# Side-chain changes in a minibinder against a YbjN domain-containing protein

The target was a YbjN domain-containing protein from Methanocorpusculum sp.

Target sequence: MTETDMERIITTIRRYFDRKLKYEHRFDEKNQVIYFSVNPPICELHFTGTMLTVTGEIIPAMGADEKNIREAALYLAHLNNYLKYGNLTINGEGCVAIVVHQNCRGMQDIPEEIIEDICQFMQATFFQFSGSIHDIILGFSDASAEIAQLKERENGQQE

Starting binder sequence: MSLEEFKKKLRNVMKLVYKVIKQKNLSEEEVKELIEKAIDEIEKILDDSEDIDDSPMIRYYADDYIKDLKRMGRKILKRR

The predicted pose of the binder on its target:
Amino acid sequence: MTETDMERIITTIRRYFDRKLKYEHRFDEKNQVIYFSVNPPICELHFTGTMLTVTGEIIPAMGADEKNIREAALYLAHLNNYLKYGNLTINGEGCVAIVVHQNCRGMQDIPEEIIEDICQFMQATFFQFSGSIHDIILGFSDASAEIAQLKERENGQQE
Amino acid sequence: MSLEEFKKKLRNVMKLVYKVIKQKNLSEEEVKELIEKAIDEIEKILDDSEDIDDSPMIRYYADDYIKDLKRMGRKILKRR
């Protein structure tokens, strides 16, 4: 994968965002980072080598009660068993975040369907889990309670 | 300031709120005041960010944190 291929992929992504997103994205050309919103969350997209990394912040955890951070980590570990596309993490900046790593090795350009899938995943994951993650970080719930709530929702779906 | 510096300032507001909540038994009035002051600080950071090229993006970041603070305030007050 060449620098030209990466530039083409970034251009395709930016054109997709211009057509599909409610809010204008921002391209930091110096650092080669796209900031965009799927309303919510706000996301950052950049290359690390041939890997396209997309991150969406849920809540800062740094400074929260250590007990609550540990409970959030347990909940995230549980949730990651169900995520087929990306991961939930507590990142190096101390934030709970949604992360997608899209391998672009060998791509000359990126199919718009992949961009759409990333955006849908970010929005759906935030919608489904951000409330529970907030409550755990703030100390109003814990991992066991939120896992139990997930099982109650699954009972309504039968599959 | 850069967008990354702006984001860091917002995170620091949340960090300070966490610190106060963790270290104190706050009265109802103190919780309301803390949340209001935190929101005011976020609006101040937003106002000071005129040099950021993407104003809609900075507004969206600020709004998310304000919603989080309002949720926090409601949850703390309901626990009492």
């Amino acid at each position: 994968m060449t620098e030209t291929d990466m530039e083409r992929i970034i251009t395709t992504i930016r054109r997709y965002f211009d057509r599909k997103l409610k809010y204008e994205h921002r391209f930091d050309e110096k650092n080669q980072v796209i900031y965009f919103s799927v309303n919510p969350p706000i996301c950052e997209l950049h290359f690390t080598g041939t890997m396209l990394t997309v991150t969406g912040e849920i809540i800062p955890a740094m400074g929260a009660d250590e007990k609550n951070i540990r409970e959030a980590a347990l909940y995230l570990a549980h949730l990651n068993n169900y995520l087929k596309y990306g991961n939930l993490t507590i990142n190096g900046e101390g934030c709970v975040a949604i992360v997608v790593h899209q391998n672009c090795r060998g791509m000359q350009d990126i199919p718009e369907e992949i961009i759409e899938d990333i955006c849908q995943f970010m929005q759906a994951t935030f919608f489904q889990f951000s409330g529970s993650i907030h409550d755990i970080i703030l100390g109003f719930s814990d991992a066991s309670a939120e896992i139990a709530q997930l099982k109650e929702r699954e009972n309504g779906q039968q599959e | 300031m850069s967008l990354e510096e702006f984001k860091k300032k917002l995170r620091n507001v949340m960090k300070l709120v966490y610190k106060v909540i963790k270290q104190k038994n706050l009265s109802e009035e103190e919780v309301k005041e803390l949340i209001e002051k935190a929101i005011d600080e976020i609006e101040k950071i937003l106002d000071d960010s005129e040099d950021i090229d993407d104003s809609p993006m900075i507004r969206y970041y600020a709004d998310d944190y304000i919603k989080d603070l309002k949720r926090m305030g409601r949850k703390i007050l309901k626990r009492r």

All structures and binding effects here were computed predictions, and experiments might show otherwise.

(1) The first candidate changed Y to Q at position 60, in helix 3 of the binder, where the tyrosine lay against target Y23 and I42. With this change, affinity was predicted to stay about the same, and the starting design was retained. Glutamine still reached target I42 but not Y23, suggesting that an aromatic ring was dispensable here in this design.

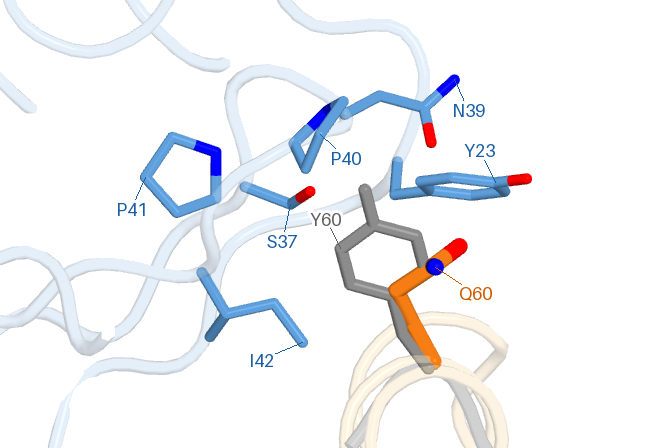
Y to Q at binder position 60, with the old side chain in gray, the new one in orange and target residues, including Y23 and I42, in blue. Only one of the repeated predictions is pictured each time, with dashes for its possible hydrogen bonds; some don't hold up in repeat predictions, and the text doesn't count them.

(2) This candidate combined K to R at position 22, Y to H at position 65 and R to D at position 71. In helix 1, K22 had touched target D65. In helix 3, Y65 had hydrogen-bonded to target E57 and rested on P60, while R71 formed a salt bridge with target D135. The predicted binding outlook was neutral, and the changes were dropped. R22 added a hydrogen bond to the backbone of target G63, H65 only grazed target P60, and D71 had no lasting partner. Gains may have offset losses, or the lost contacts may have mattered little.

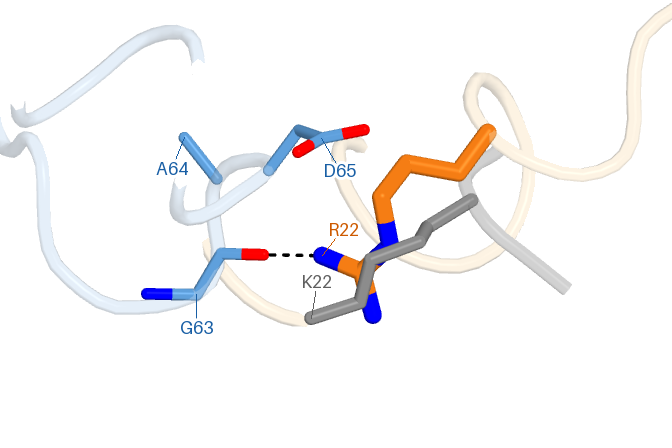
K to R at binder position 22, beside target G63, A64 and D65.

(3) The change of M to A at position 14 shortened a helix 1 side chain that rested on target P60. The prediction classed it as strongly affinity-reducing, and methionine stayed. Alanine made no stable contact, the binder shifted on the target, and binder R11 lost its salt bridges to target E57 and E93. Nonpolar bulk against the proline probably helped hold helix 1 in position.

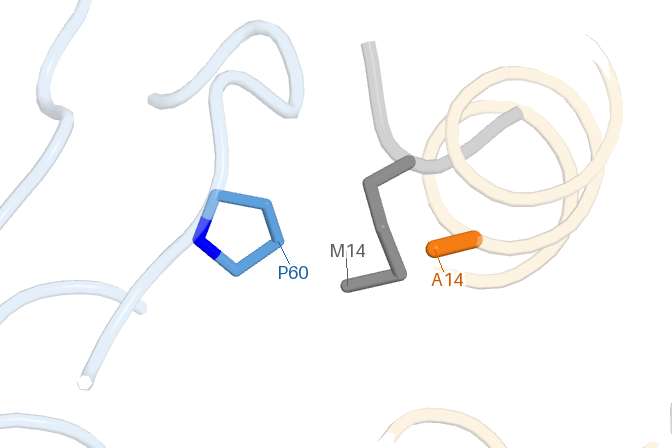
M to A at binder position 14, beside target P60.

(4) The same contact with target P60 was altered by M to L at position 14. With leucine, affinity was expected to hold roughly steady, and the best design so far was unchanged. Leucine still lay against the proline. Taken with the alanine result, this suggested that the position needed a hydrophobic side chain of sufficient reach, though not necessarily methionine.

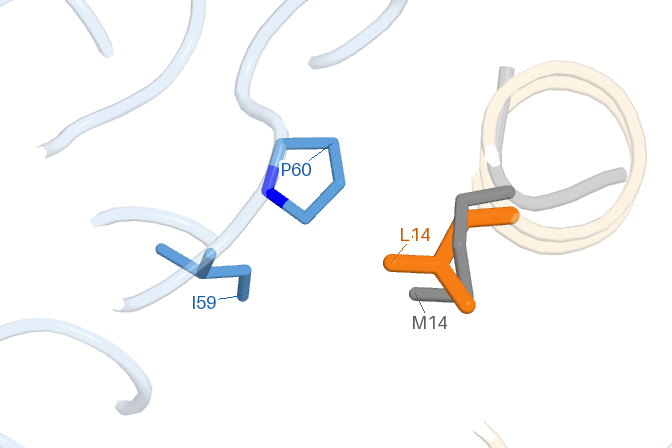
M to L at binder position 14, with target I59 and P60.

(5) Next came Y to W at position 18, M to Y at position 57 and K to M at position 75. In helix 1, Y18 had hydrogen-bonded to the backbone of target P60 and touched G63, A64 and L138. In helix 3, M57 had met target Y35, F36 and I42, while K75 paired with target D135 and touched F140. The modelled outlook for binding was negative, so none was kept. W18 preserved the backbone bond and Y57 additionally reached target R26, but M75 could not form the salt bridge. Either the lost charge or the bulkier rings could have been responsible.

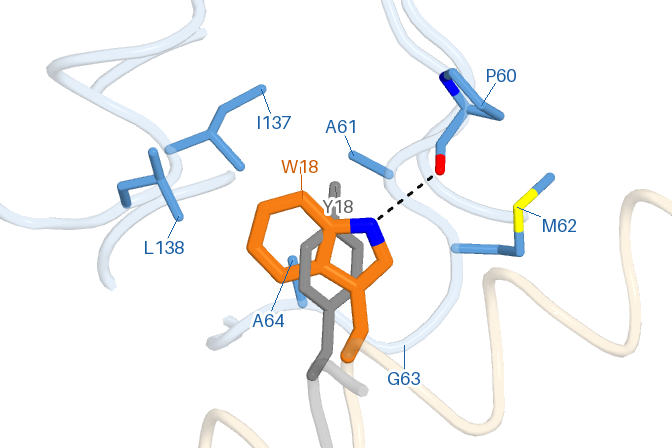
Y to W at binder position 18, with target P60 through A64, I137 and L138.

(6) Near the end of helix 3, R to H at position 79 replaced an arginine that hydrogen-bonded to the backbone of target G139 and leaned on F140. This candidate was classed as affinity-enhancing in the prediction and became the best design so far. Histidine gave up the hydrogen bond but stayed against target F140. Elsewhere, binder D53 gained a salt bridge to target R26, and binder Y18 reached target I137. A compact ring may have suited the phenylalanine better, although the distant gains could also have contributed.

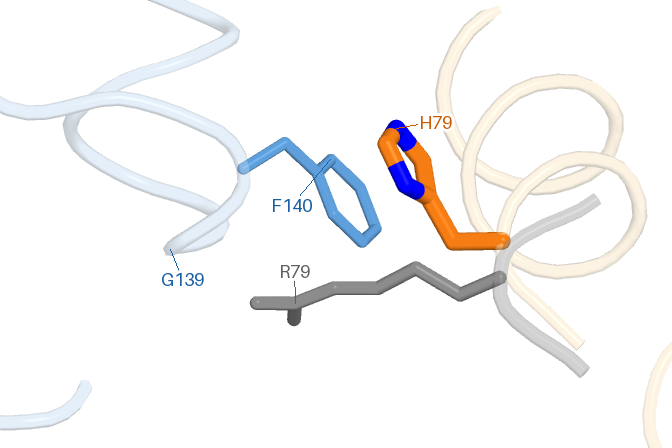
R to H at binder position 79, beside target G139 and F140.

(7) The change of K to R at position 22 was then made alone. The lysine now hydrogen-bonded to the backbone of target G63 and touched A64 and D65. With arginine, predicted affinity stayed about level, and the change was not adopted. R22 kept the backbone bond and the contact with target D65, so the two long, positive side chains appeared to do much the same job.

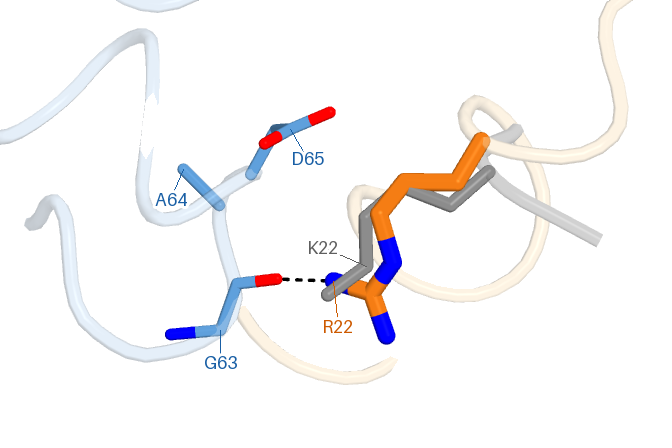
K to R at binder position 22, near target G63, A64 and D65.

(8) Early in helix 3, M to I at position 57 replaced a methionine lying on target Y35 and F36. The computed binding outlook was positive, and isoleucine was carried forward. It sat against target R26 and Y35. A shorter, branched hydrophobic side chain may have fitted this strand surface with less flexibility to lose on binding.

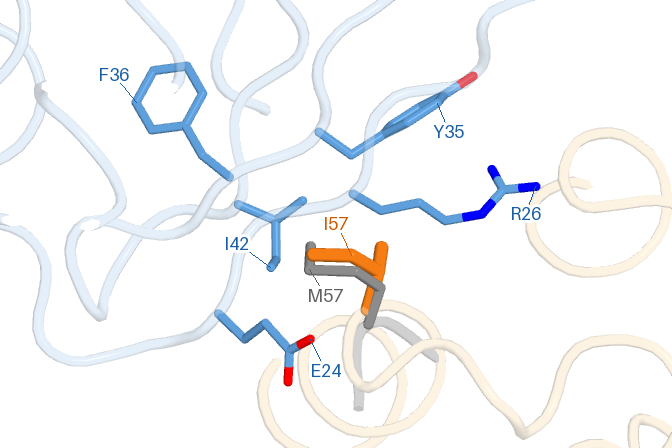
M to I at binder position 57, with target residues including R26, Y35 and F36.

(9) The change of K to R at position 75 exchanged a lysine that formed a salt bridge with target D135 and touched F140. The prediction placed it in the affinity-reducing class, and lysine remained. Arginine preserved those interactions, but binder R71 lost its own bridge to target D135 and its hydrogen bond to the backbone of target G131. The broader charged group may have disturbed the arrangement around the aspartate.

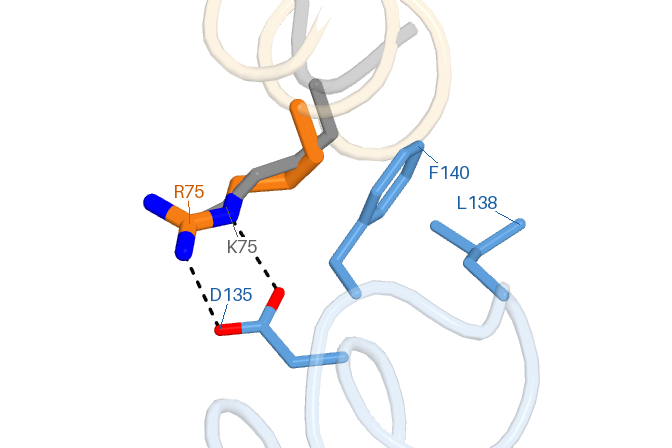
K to R at binder position 75, with target D135, L138 and F140.

(10) This candidate joined Y to H at position 18, K to R at position 22 and I to V at position 76. Y18 had hydrogen-bonded to the backbone of target P60 and touched the following loop and I137. K22 had bonded to the backbone of target G63, and I76, in helix 3, had touched target F140. With these changes, affinity was predicted to rise greatly, and all three entered the best design so far. H18 and R22 kept the backbone bonds, H18 now met target M62, and V76 stayed on target F140. Binder K67 also gained a hydrogen bond to target N39. Smaller side chains at 18 and 76 may have let the helices settle better. The change at 22 had been neutral alone, but no single change could be credited.

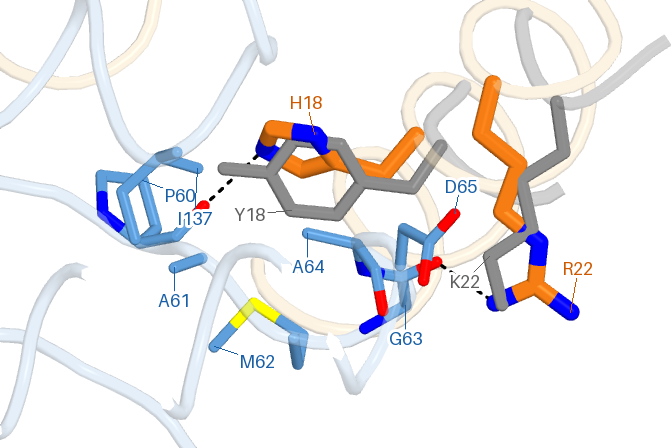
Y to H at binder position 18 and K to R at position 22, with target P60 through D65 and I137.

(11) The change of I to K at position 57 put a charge where isoleucine had nestled against target R26, Y35 and I42. The predicted outlook was strongly negative, and isoleucine was retained. Lysine lay along target E24, H25 and R26 and hydrogen-bonded to the H25 backbone. That bond probably could not repay the cost of leaving target Y35 and I42 and bringing a positive charge beside an arginine.

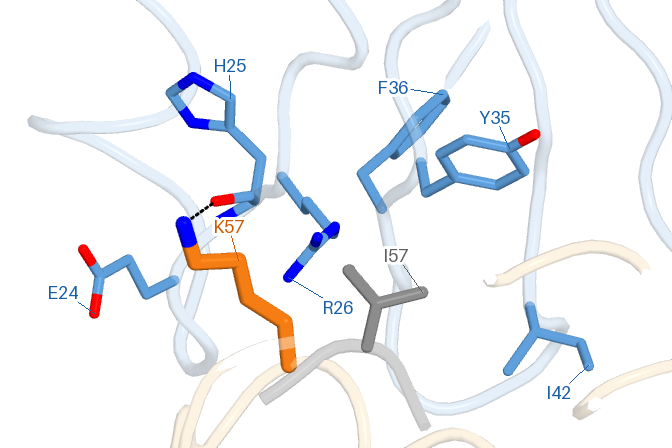
I to K at binder position 57, with target residues including E24, H25, R26, Y35 and I42.

(12) Another candidate combined K to R at position 15, Y to V at position 60 and Y to H at position 65. K15, in helix 1, had touched target M62, and Y65 had rested on target P60. Y60 had contacted target Y23, S37 and I42 and hydrogen-bonded to the E24 backbone. The set was computed to be strongly affinity-reducing and was discarded. R15 still met target M62, but V60 lost target S37 and the backbone bond, and H65 only brushed target E57 and P60. Binder M14 also left that proline. Loss of the tyrosines was a plausible cause, though neither was isolated here and both had been replaced earlier with little net effect.

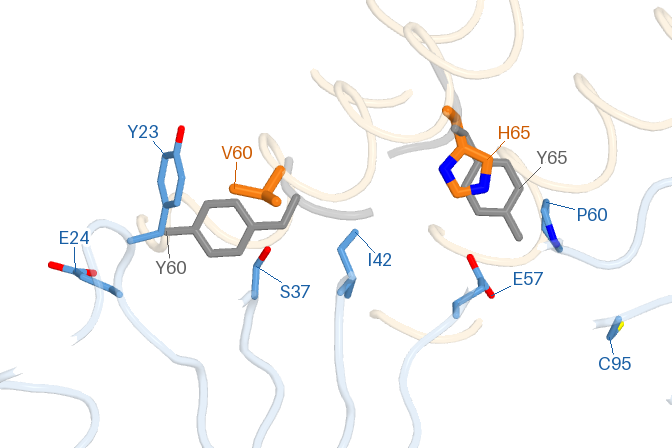
Y to V at binder position 60 and Y to H at position 65, with target residues including Y23, E24, I42 and P60.

(13) The change of K to E at position 75 reversed the charge of a lysine that paired with target D135 and lay along H134, L138 and F140. With glutamate, affinity was expected to fall sharply, so the change was rejected. E75 still touched target L138 and F140 but placed its negative charge near D135. Repulsion in place of a salt bridge was the likely reason.

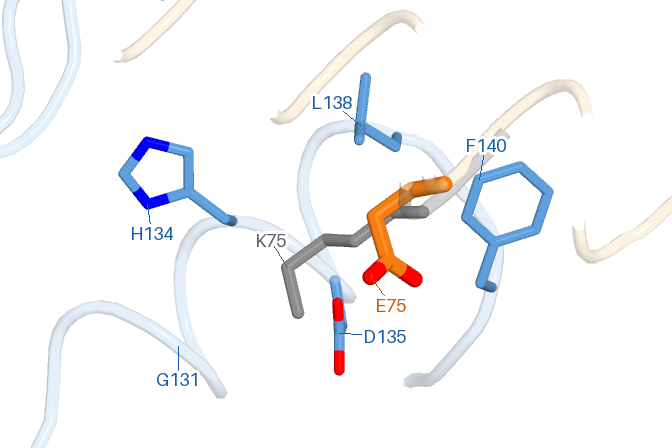
K to E at binder position 75, with target residues including H134, D135, L138 and F140.

(14) In helix 1, R to A at position 11 removed a side chain that formed a salt bridge with target E93 and touched M62. The modelled binding outlook was strongly negative, and arginine stayed. Alanine scarcely reached target A61, binder M14 lost contact with target P60, and binder H18 exchanged its backbone bond to target P60 for one to G63. The arginine thus seemed both to supply charge pairing and to position its helix.

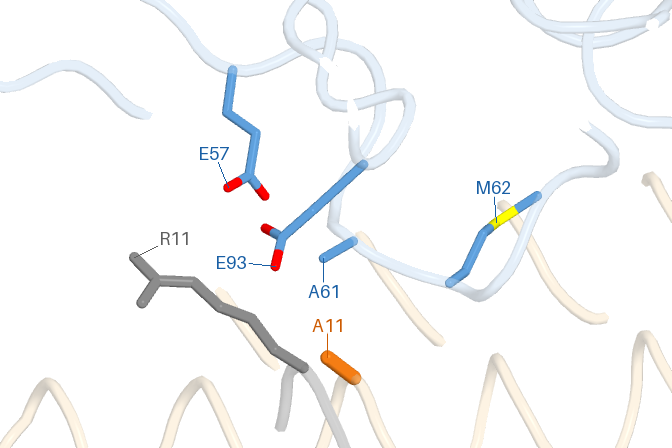
R to A at binder position 11, with target E57, A61, M62 and E93.

(15) The change of K to R at position 75 was made in the updated design, where lysine bridged to target D135 and touched H134, L138 and F140. Its predicted class was strongly affinity-reducing, and it was not kept. Arginine held the salt bridge but lay toward target G131, losing H134, L138 and F140. Positive charge alone was apparently insufficient, and the shape of lysine seemed to matter too.

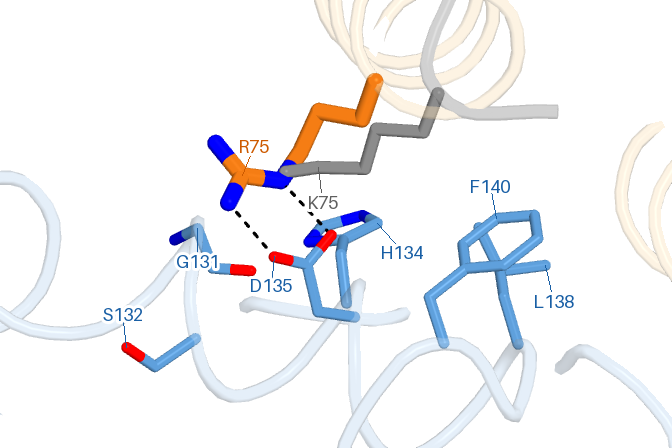
K to R at binder position 75, with target residues including G131, H134, D135, L138 and F140.

(16) Midway along helix 3, D to A at position 68 trimmed an aspartate that touched target P60. With alanine, affinity was predicted to decrease, and aspartate was retained. A68 made only a glancing contact with target H134, while binder H18 drew away from target M62 and binder R71 no longer rested against target S130. The aspartate may have helped seat the helix between target P60 and H134.

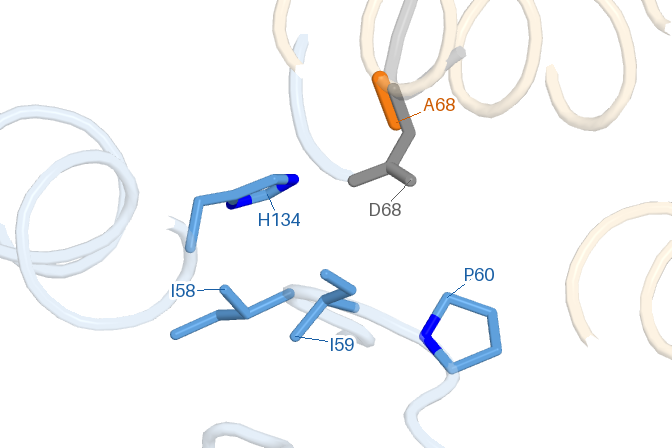
D to A at binder position 68, with target I58, I59, P60 and H134.

(17) The change of H to V at position 79 replaced the histidine lying against target F140. The computed outlook was strongly negative, and histidine stayed. Valine also touched target F140, so the local contacts did not explain the result. Farther away, binder H18 lost target M62, and binder Y60 lost its bond to the backbone of target E24. Since histidine outperformed both arginine and valine, an aromatic ring may have been the useful feature.

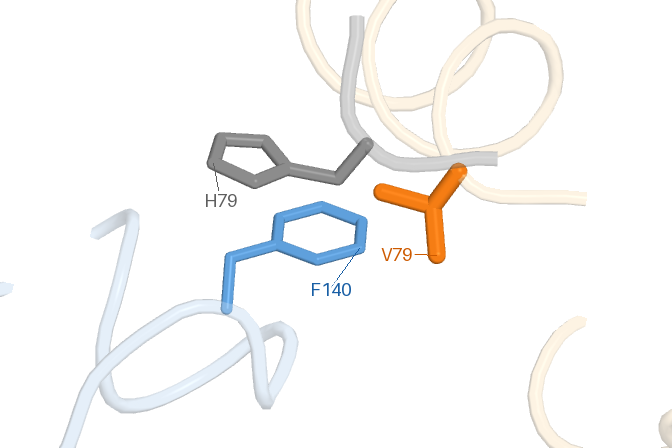
H to V at binder position 79, beside target F140.

The best design overall was candidate 10, which carried H18, R22, I57, V76 and H79 in place of the starting residues. It was predicted to bind far better than the starting design, and its interface was modelled with confidence.

Final binder sequence: MSLEEFKKKLRNVMKLVHKVIRQKNLSEEEVKELIEKAIDEIEKILDDSEDIDDSPIIRYYADDYIKDLKRMGRKVLKHR

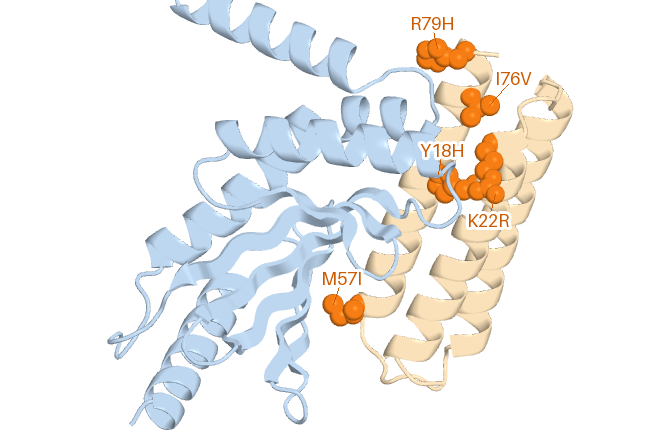
The whole final complex, with the target in pale blue, the binder in pale orange and side chains that differ from the start as orange spheres.

On binder helix 1, the predictions favored arginine at 11 to pair with target E93, and a substantial hydrophobic residue at 14, methionine or leucine, to cover target P60. Positions 18 and 22 supplied hydrogen bonds to the target backbone at P60 and G63. Lysine and arginine served about equally at 22, while histidine at 18 and valine at 76 were supported only as part of a combination.

On binder helix 3, the predictions favored isoleucine at 57 against target Y35 and I42, aspartate over alanine at 68, lysine at 75 to pair with target D135 while lying along L138 and F140, and histidine at 79 against target F140. The tyrosines at 60 and 65 appeared worth keeping, on less direct evidence. The changes to avoid were alanine at 11, 14 or 68, lysine at 57, glutamate or even arginine at 75, and valine at 79. Across these positions, predicted binding seemed to depend on side-chain shape as well as charge, and preserving a salt bridge or adding a hydrogen bond did not by itself make a better design.